# Tuning a nanobody against a BrnT family toxin

The target was a bacterial BrnT family toxin, the toxic partner of a toxin–antitoxin pair. Its binding site spanned several strands, neighbouring loops and the helix near its C-terminus.

Target sequence: MHFTWDERKNALNKAKHGIRFETALLAFDDPLHLSRLERVVGGEERWQTLGSAGGVVLILVAHTYRDHAGQESVRIISARKATAHERKLYEQG

Starting nanobody: QVQLQESGGGLVQAGGSLRLSCTTSGMGSGNQAMSWFRQAPGEEREFVGAIRRGGGSTDYADSVKGRFTISRDNAKNTFYLQMNSLKTEDTAVYYCAKNKWGDISGRVSDIDYWGQGTQVTVSS

Backbone model:
């Protein structure tokens, strides 16, 4: 799985939410992460992934997904700490 | 996009057994919640059973409980439906499905992605 992002958005996300996208991608290594398809915009799938980054903090990552010829790519759009409701969803599984 | 591919369908006599497989990839890979549904001709898709995220807990429709078993092999990204003691009323197209957020309530609206389906025909 290949990860990309806009570096300007990465800096803004750190300023706003205290989370860099380098940290956010660790949510995808959480074997218990939850993902849902939010919408498709112009043929591009937009997803939300809820996962623990490094076992320390539960985060919600907004991202795209594309599979081209077996190459999976994810573009990270934003990341923030999970809400109490989202933590309950994560814990219920 | 998530890819779900069913296999293992076919023709079987009543009382027989089949094992269906569902290979997953993309956002449907790993330990996410997954369901089996089926659809007989002229009917709506019917919940068969599901496995929760984390790989242990399963739920089944009353019509198949005790006869069907769901399992998963995460190393192969493969999700199984073992069908025993098959009846003619089990004849349907069987679909594997990725649940939203791990919700296994059995509603079609709780599904992000569907496989293409595999036909199971149970003859008397």
């Amino acid at each position: 799985m290949h990860f990309t992002w806009d570096e300007r958005k990465n800096a803004l996300n750190k300023a706003k939410h205290g989370i860099r996208f380098e940290t956010a991608l660790l949510a995808f290594d959480d074997p218990l992460h939850l993902s849902r398809l939010e919408r498709v915009v112009g043929g591009e799938e937009r997803w939300q992934t809820l996962g623990s980054a490094g076992g320390v903090v539960l985060i919600l990552v907004a991202h795209t997904y594309r599979d081209h010829a077996g190459q999976e790519s994810v573009r990270i759009i934003s990341a923030r700490k999970a809400t109490a409701h989202e933590r309950k969803l994560y814990e219920q599984g | 996009q998530v890819q779900l591919q069913e296999s293992g369908g076919g023709l079987v006599q009543a009382g027989g057994s089949l094992r269906l497989s569902c290979t997953t990839s993309g956002m449907g890979s790993g330990n996410q919640a997954m369901s089996w549904f089926r659809q007989a001709p002229g009917e709506e898709r019917e919940f068969v059973g599901a496995i929760r995220r984390g790989g242990g807990s399963t739920d089944y429709a009353d019509s198949v409980k005790g006869r069907f078993t769901i399992s998963r092999d995460n190393a192969k990204n493969t999700f199984y439906l073992q069908m025993n003691s098959l009846k003619t009323e089990d004849t349907a197209v069987y679909y594997c499905a990725k649940n939203k957020w791990g919700d296994i309530s059995g509603r079609v609206s709780d599904i992000d992605y569907w496989g293409q389906g595999t036909q199971v025909t149970v003859s008397s």

All structures and binding effects were predicted by computer, and none was measured. Residues are numbered sequentially along each chain, not by an antibody scheme. Every replacement was made in the nanobody, and each mutant was compared with the current lead, initially the starting design.

## Mutant 1

Met27 to Leu and Asn31 to Thr altered CDR1. Met27 rested against target Trp47, His63 and Tyr65, while Asn31 grazed target Pro31. Checked in silico, the pair looked like a downgrade and was dropped. No reliable pose emerged to show which replacement was responsible.

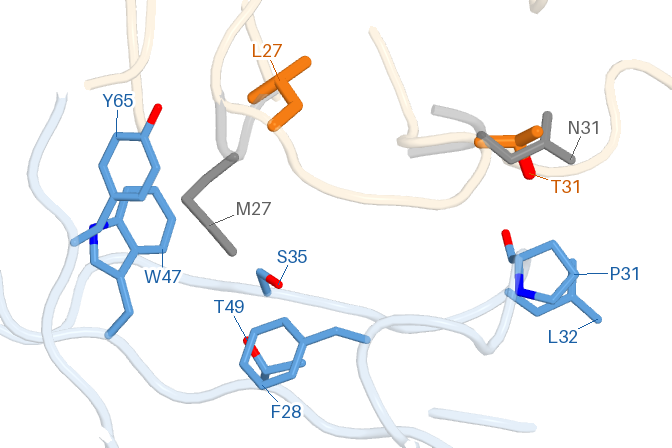
Met27 to Leu and Asn31 to Thr (old side chains gray, new orange) near target Pro31, Trp47 and Tyr65 (blue). Dashes in these pictures mark polar contacts in a single prediction; the text counts only contacts that most of the models share.

## Mutant 2

Here Arg53 to Trp and Tyr113 to Leu were examined. In CDR2, Arg53 hydrogen-bonded to the backbone of target Leu32 and Tyr90. In CDR3, Tyr113 lay against target Leu37 and Trp47 and hydrogen-bonded to target Glu45. Predicted binding was diminished, and the current lead stood. The pose was uncertain, but losing either set of hydrogen bonds could have mattered.

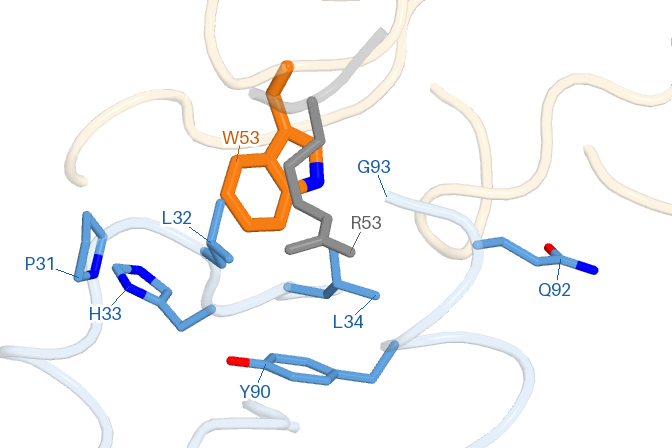
Arg53 to Trp near target Leu32, Leu34 and Tyr90.

## Mutant 3

Gly28 to Thr added a side chain at a CDR1 position with no stable target contact. Following this replacement, the target was predicted to be bound about as well as by the current lead, which was retained. Thr28 hydrogen-bonded to target His33 and Ser35 and touched target Tyr65. Binder Met27 and Lys98 lost packing, however, perhaps cancelling the gain.

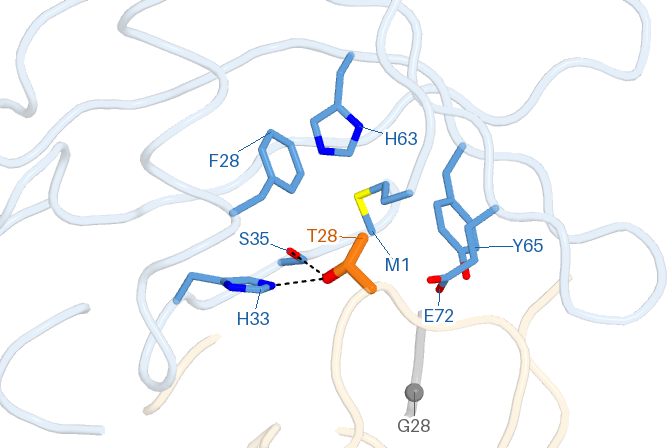
Gly28 to Thr near target His33, Ser35 and Tyr65.

## Mutant 4

Trp101 to Tyr and Asp112 to Asn changed CDR3. Trp101 covered target Leu34, Arg36, Gln48 and Leu50, while Asp112 only skimmed the surface around target Arg36. On this prediction, the pair would make binding weaker, so it was set aside. Without a dependable pose, poorer coverage by the smaller ring remained only a possibility.

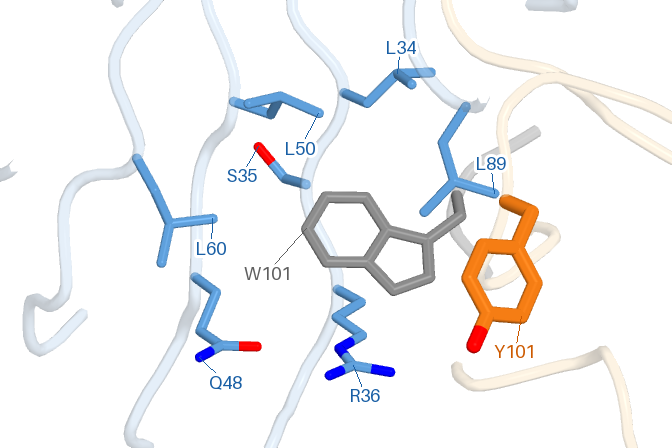
Trp101 to Tyr near target Leu34, Arg36 and Gln48.

## Mutant 5

Asp103 to Val removed a CDR3 charge that had no lasting target contact. If it was introduced, the prediction ran, binding would improve, and this mutant became the current lead. Val103 made no steady contact either, but binder Lys98 and Trp101 gained hydrogen bonds to target Ser35, while binder Gln32 lost one. The benefit may have been indirect, through the seating of the loop.

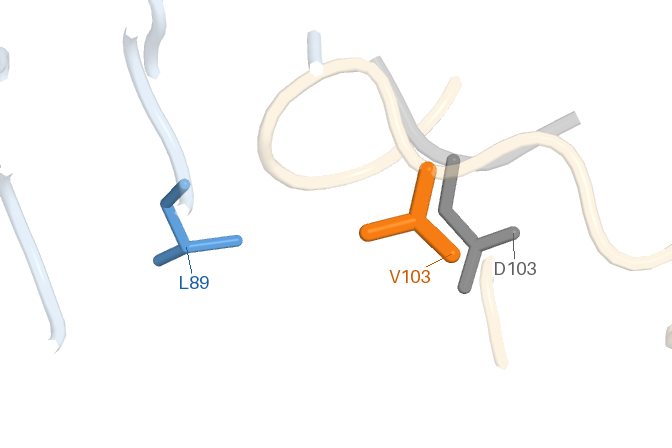
Asp103 to Val near target Leu89.

## Mutant 6

Met27 to Phe came with Gly106 to Tyr. Met27 touched target Trp47, His63 and Tyr65, whereas Gly106 in CDR3 had no regular partner. Checked in silico, the pair looked like a wash and was not kept. Phe27 additionally reached target Met1, Phe28 and Ser35, and Tyr106 stayed unengaged. The pose shifted and binder Lys98 lost its contacts, possibly offsetting the extra packing.

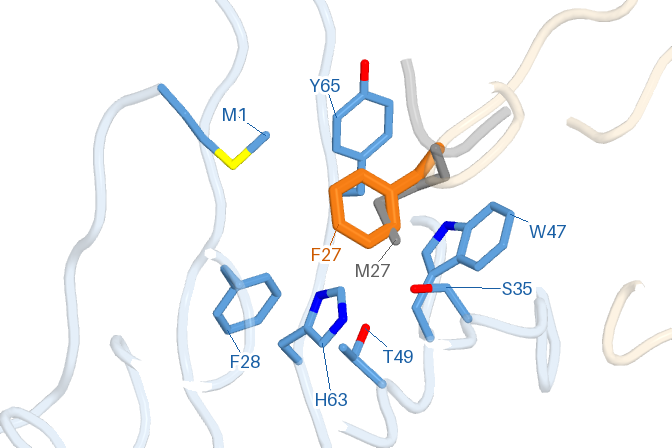
Met27 to Phe near target Phe28, Trp47 and Tyr65.

## Mutant 7

Here Gln32 to Tyr was examined, at a CDR1 residue that hydrogen-bonded to the backbone and side chain of target His33. Modelled binding was greatly diminished, and the mutant was discarded. No trustworthy pose resulted, but a rigid ring may not have fitted where the slender amide had.

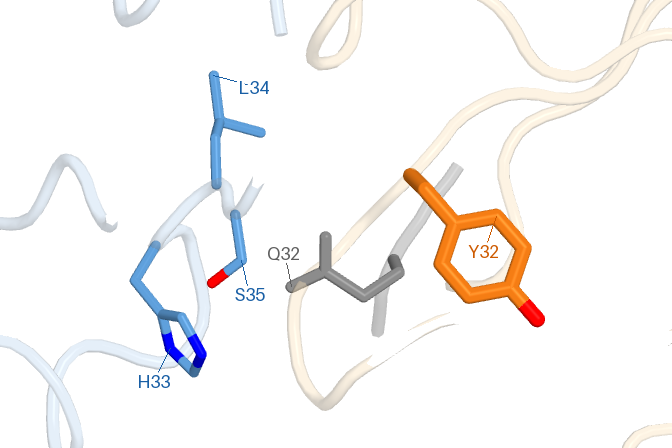
Gln32 to Tyr near target His33, Leu34 and Ser35.

## Mutant 8

Met27 to Phe and Gln32 to Tyr together altered the packing around target Trp47 and the hydrogen bonds to target His33. Following both, the target was expected to be bound far worse than by the current lead, which stayed. The pose was unresolved, but the previous two mutants pointed to Tyr32 as the likelier cause.

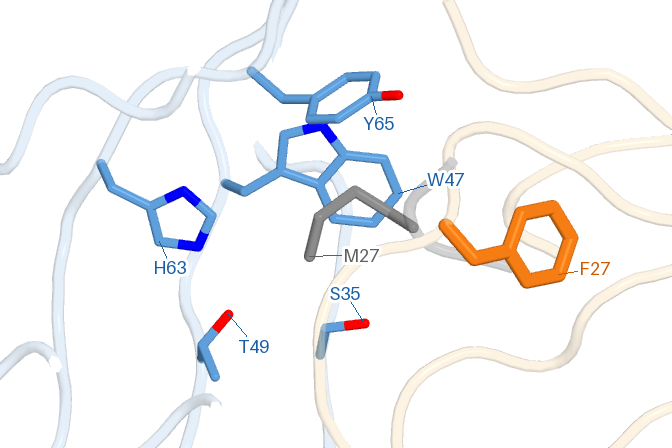
Met27 to Phe near target Trp47, His63 and Tyr65.

## Mutant 9

Gly102 to Pro changed a CDR3 residue that brushed target Leu34 and Gly93. On this prediction, it would make binding much weaker, and it was rejected. No clear pose formed. Glycine permits backbone angles that other residues resist, and the loop may have needed them.

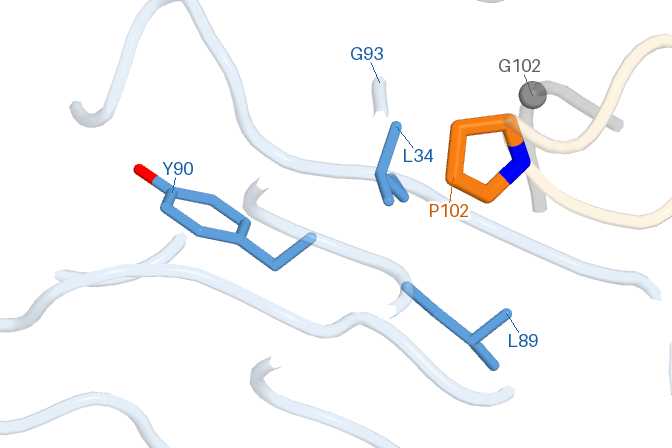
Gly102 to Pro near target Leu34 and Gly93.

## Mutant 10

Gly26 to Phe accompanied Tyr113 to Gly. Gly26 in CDR1 lightly touched target Tyr65 and Glu72, and Tyr113 engaged target Leu37, Glu45 and Trp47. If both were introduced, binding was predicted to weaken sharply, so neither was kept. With no reliable pose, crowding at position 26 and loss of the tyrosine ring were both plausible causes.

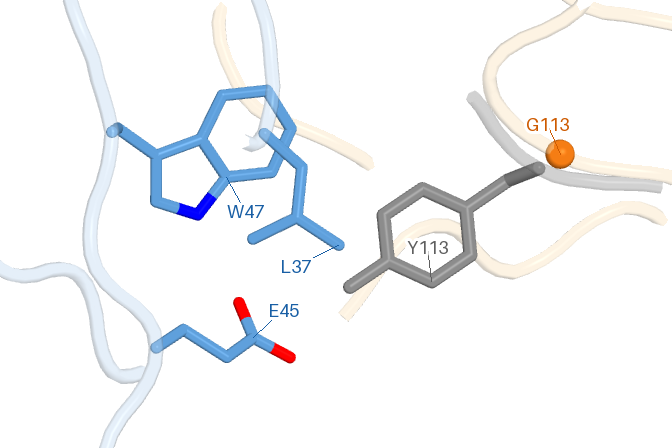
Tyr113 to Gly near target Leu37, Glu45 and Trp47.

## Mutant 11

Gly28 to Thr was paired with Gly54 to Arg. Gly28 had no stable contact, and Gly54 in CDR2 grazed target Leu32. Checked in silico, the pair looked like a large upgrade and joined Val103 in the current lead.

In a shifted pose, Thr28 again hydrogen-bonded to target His33 and Ser35. Arg54 lay against target Leu32 and Glu91 and hydrogen-bonded to the backbone of target Tyr90, Glu91 and Gln92. Arginine suits the exposed carbonyls at the end of a helix. Since Thr28 alone had seemed neutral, Arg54 or the combination probably mattered, though Arg54 was never tested separately.

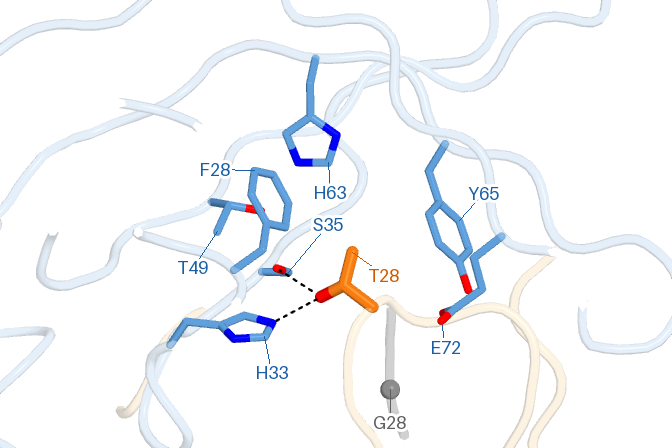
Gly28 to Thr near target His33, Ser35 and Tyr65.

## Mutant 12

Here Gln32 to Pro and Gly102 to Val were examined. Gln32 hydrogen-bonded to the backbone of target His33 and Ser35, and Gly102 shared a backbone hydrogen bond with target Gly93. Computed binding was severely diminished, and the pair was dropped. No pose was dependable, but either replacement could have distorted its loop.

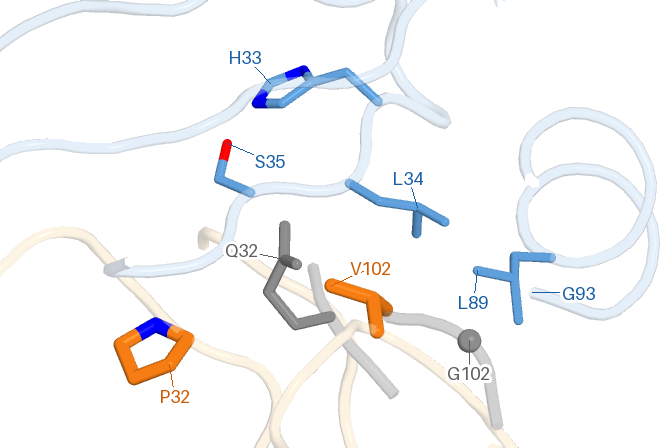
Gln32 to Pro and Gly102 to Val near target His33, Ser35 and Gly93.

## Mutant 13

Arg54 to Tyr came with Asp112 to Asn. Arg54 held the end of the target's helix, and Asp112 by now formed a salt bridge with target Arg36. Following these replacements, the target was predicted to be bound far worse than by the current lead, which remained. The nanobody adopted a different pose, with Tyr54 against target Ser35, Trp47 and Tyr65, and Asn112 disengaged. Losing one or both charged anchors probably contributed.

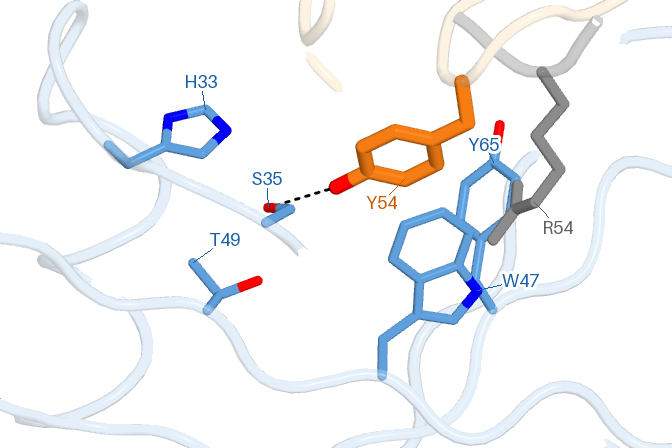
Arg54 to Tyr near target Ser35, Trp47 and Tyr65.

## Mutant 14

Gln32 to Leu was combined with Lys98 to Leu in CDR3. Both original residues hydrogen-bonded to the backbone of target Ser35, and Gln32 also to that of target His33. On this prediction, the pair would make binding much weaker, so it went no further. The pose was uncertain, but leucine side chains cannot supply such bonds, a likely cost.

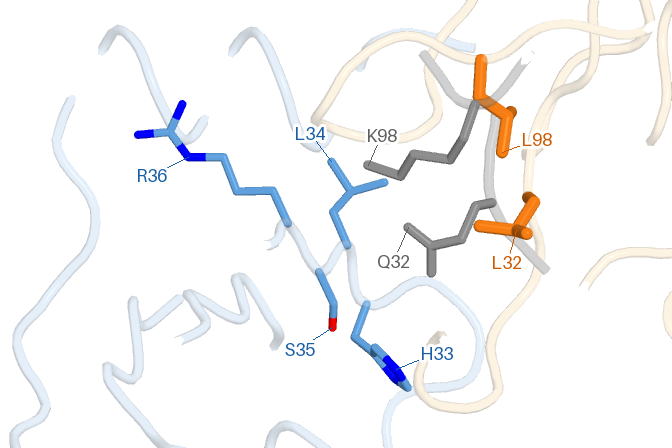
Gln32 to Leu and Lys98 to Leu near target His33 and Ser35.

## Mutant 15

Asn31 to Ile accompanied Lys100 to Glu. Asn31 hydrogen-bonded to the backbone of target Pro31, and Lys100 in CDR3 sat near target Arg36. If both were introduced, binding was expected to improve, and this mutant became the current lead.

Ile31 nestled against target Pro31 and Leu32, bonding to the former through its backbone, while Glu100 formed a salt bridge with target Arg36. Added nonpolar contact and the switch from repulsion to attraction could both have helped, even as binder Gln32 lost its bonds to the target backbone.

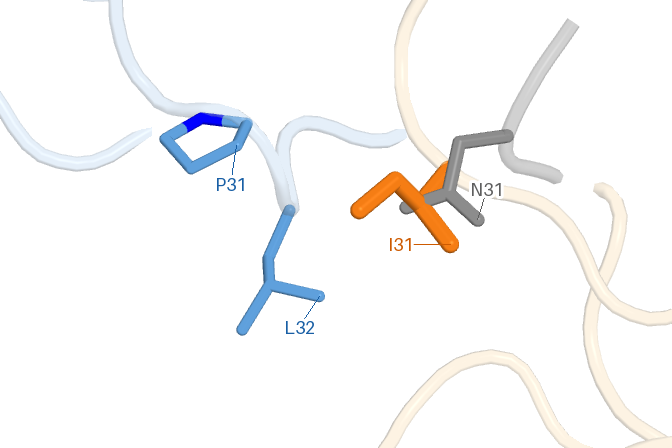
Asn31 to Ile near target Pro31 and Leu32.

## Mutant 16

Tyr113 to Asp replaced a ring that now only brushed target Leu37. Checked in silico, it looked like a major downgrade and was not kept. Asp113 made no steady contact, and across the interface binder Thr28 lost contacts while binder Met27 gained some. Local contacts did not explain so large an effect, though the tyrosine may have supported the loops.

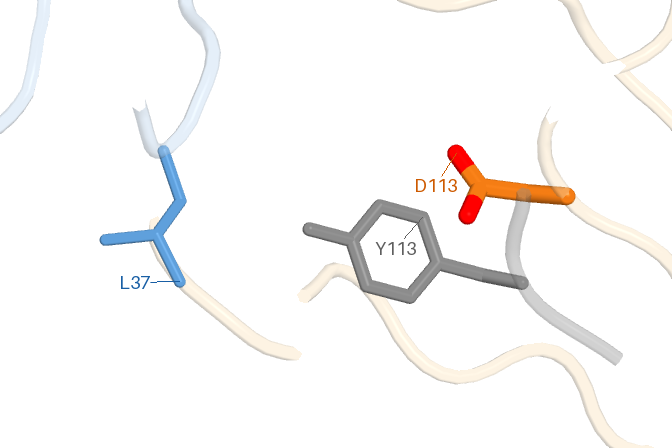
Tyr113 to Asp near target Leu37.

## Mutant 17

Here Trp101 to Gln and Tyr113 to Phe were examined. Trp101 spanned target Leu34, Ser35, Arg36, Gln48 and Leu89, while Tyr113 grazed target Leu37. Predicted binding was greatly diminished, and the current lead stood. Gln101 scarcely reached target Leu34 and Leu89, and Phe113 had no stable contact. Losing the broad indole ring was a likely cause, although it was not isolated.

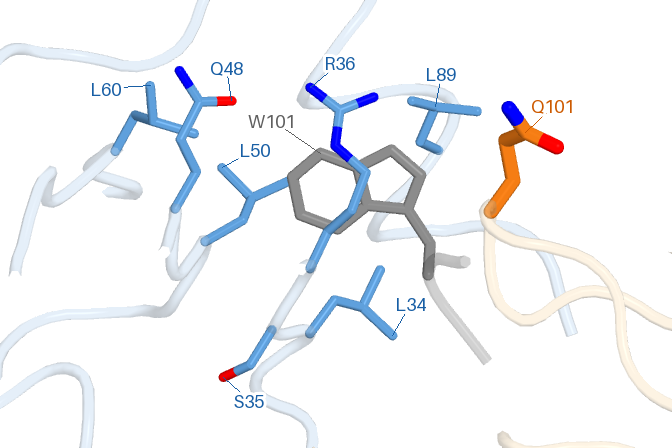
Trp101 to Gln near target Leu34, Arg36 and Leu89.

## What the predictions favored

Mutant 15 was the best design, predicted to bind far better than the start, with a confidently modelled interface. It carried Gly28 to Thr, Asn31 to Ile, Gly54 to Arg, Lys100 to Glu and Asp103 to Val.

Final sequence: QVQLQESGGGLVQAGGSLRLSCTTSGMTSGIQAMSWFRQAPGEEREFVGAIRRRGGSTDYADSVKGRFTISRDNAKNTFYLQMNSLKTEDTAVYYCAKNEWGVISGRVSDIDYWGQGTQVTVSS

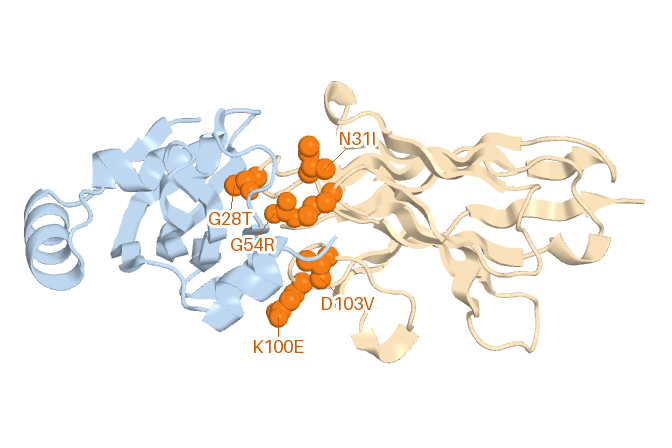
The final complex, with the target pale blue, the binder pale orange and side chains that differ from the start as orange spheres.

In CDR1, the predictions favored a combination of Met27 against target Trp47, a small hydroxyl side chain at 28 for target His33 and Ser35, and a nonpolar one at 31 for target Pro31 and Leu32. In CDR2, they favored arginines at 53 and 54, offering hydrogen bonds to the target's C-terminal backbone. In CDR3, they favored a broad aromatic at 101 over the target's strands, an acid at 100 facing target Arg36, and valine at 103, which finally lay against target Leu34, Leu89 and Gln92.

Every mutant that replaced binder Gln32, Trp101, Gly102 or Tyr113 fared worse, though often alongside a second replacement. The clearest predicted choices to avoid, each tested alone, were tyrosine at 32, proline at 102 and aspartate at 113.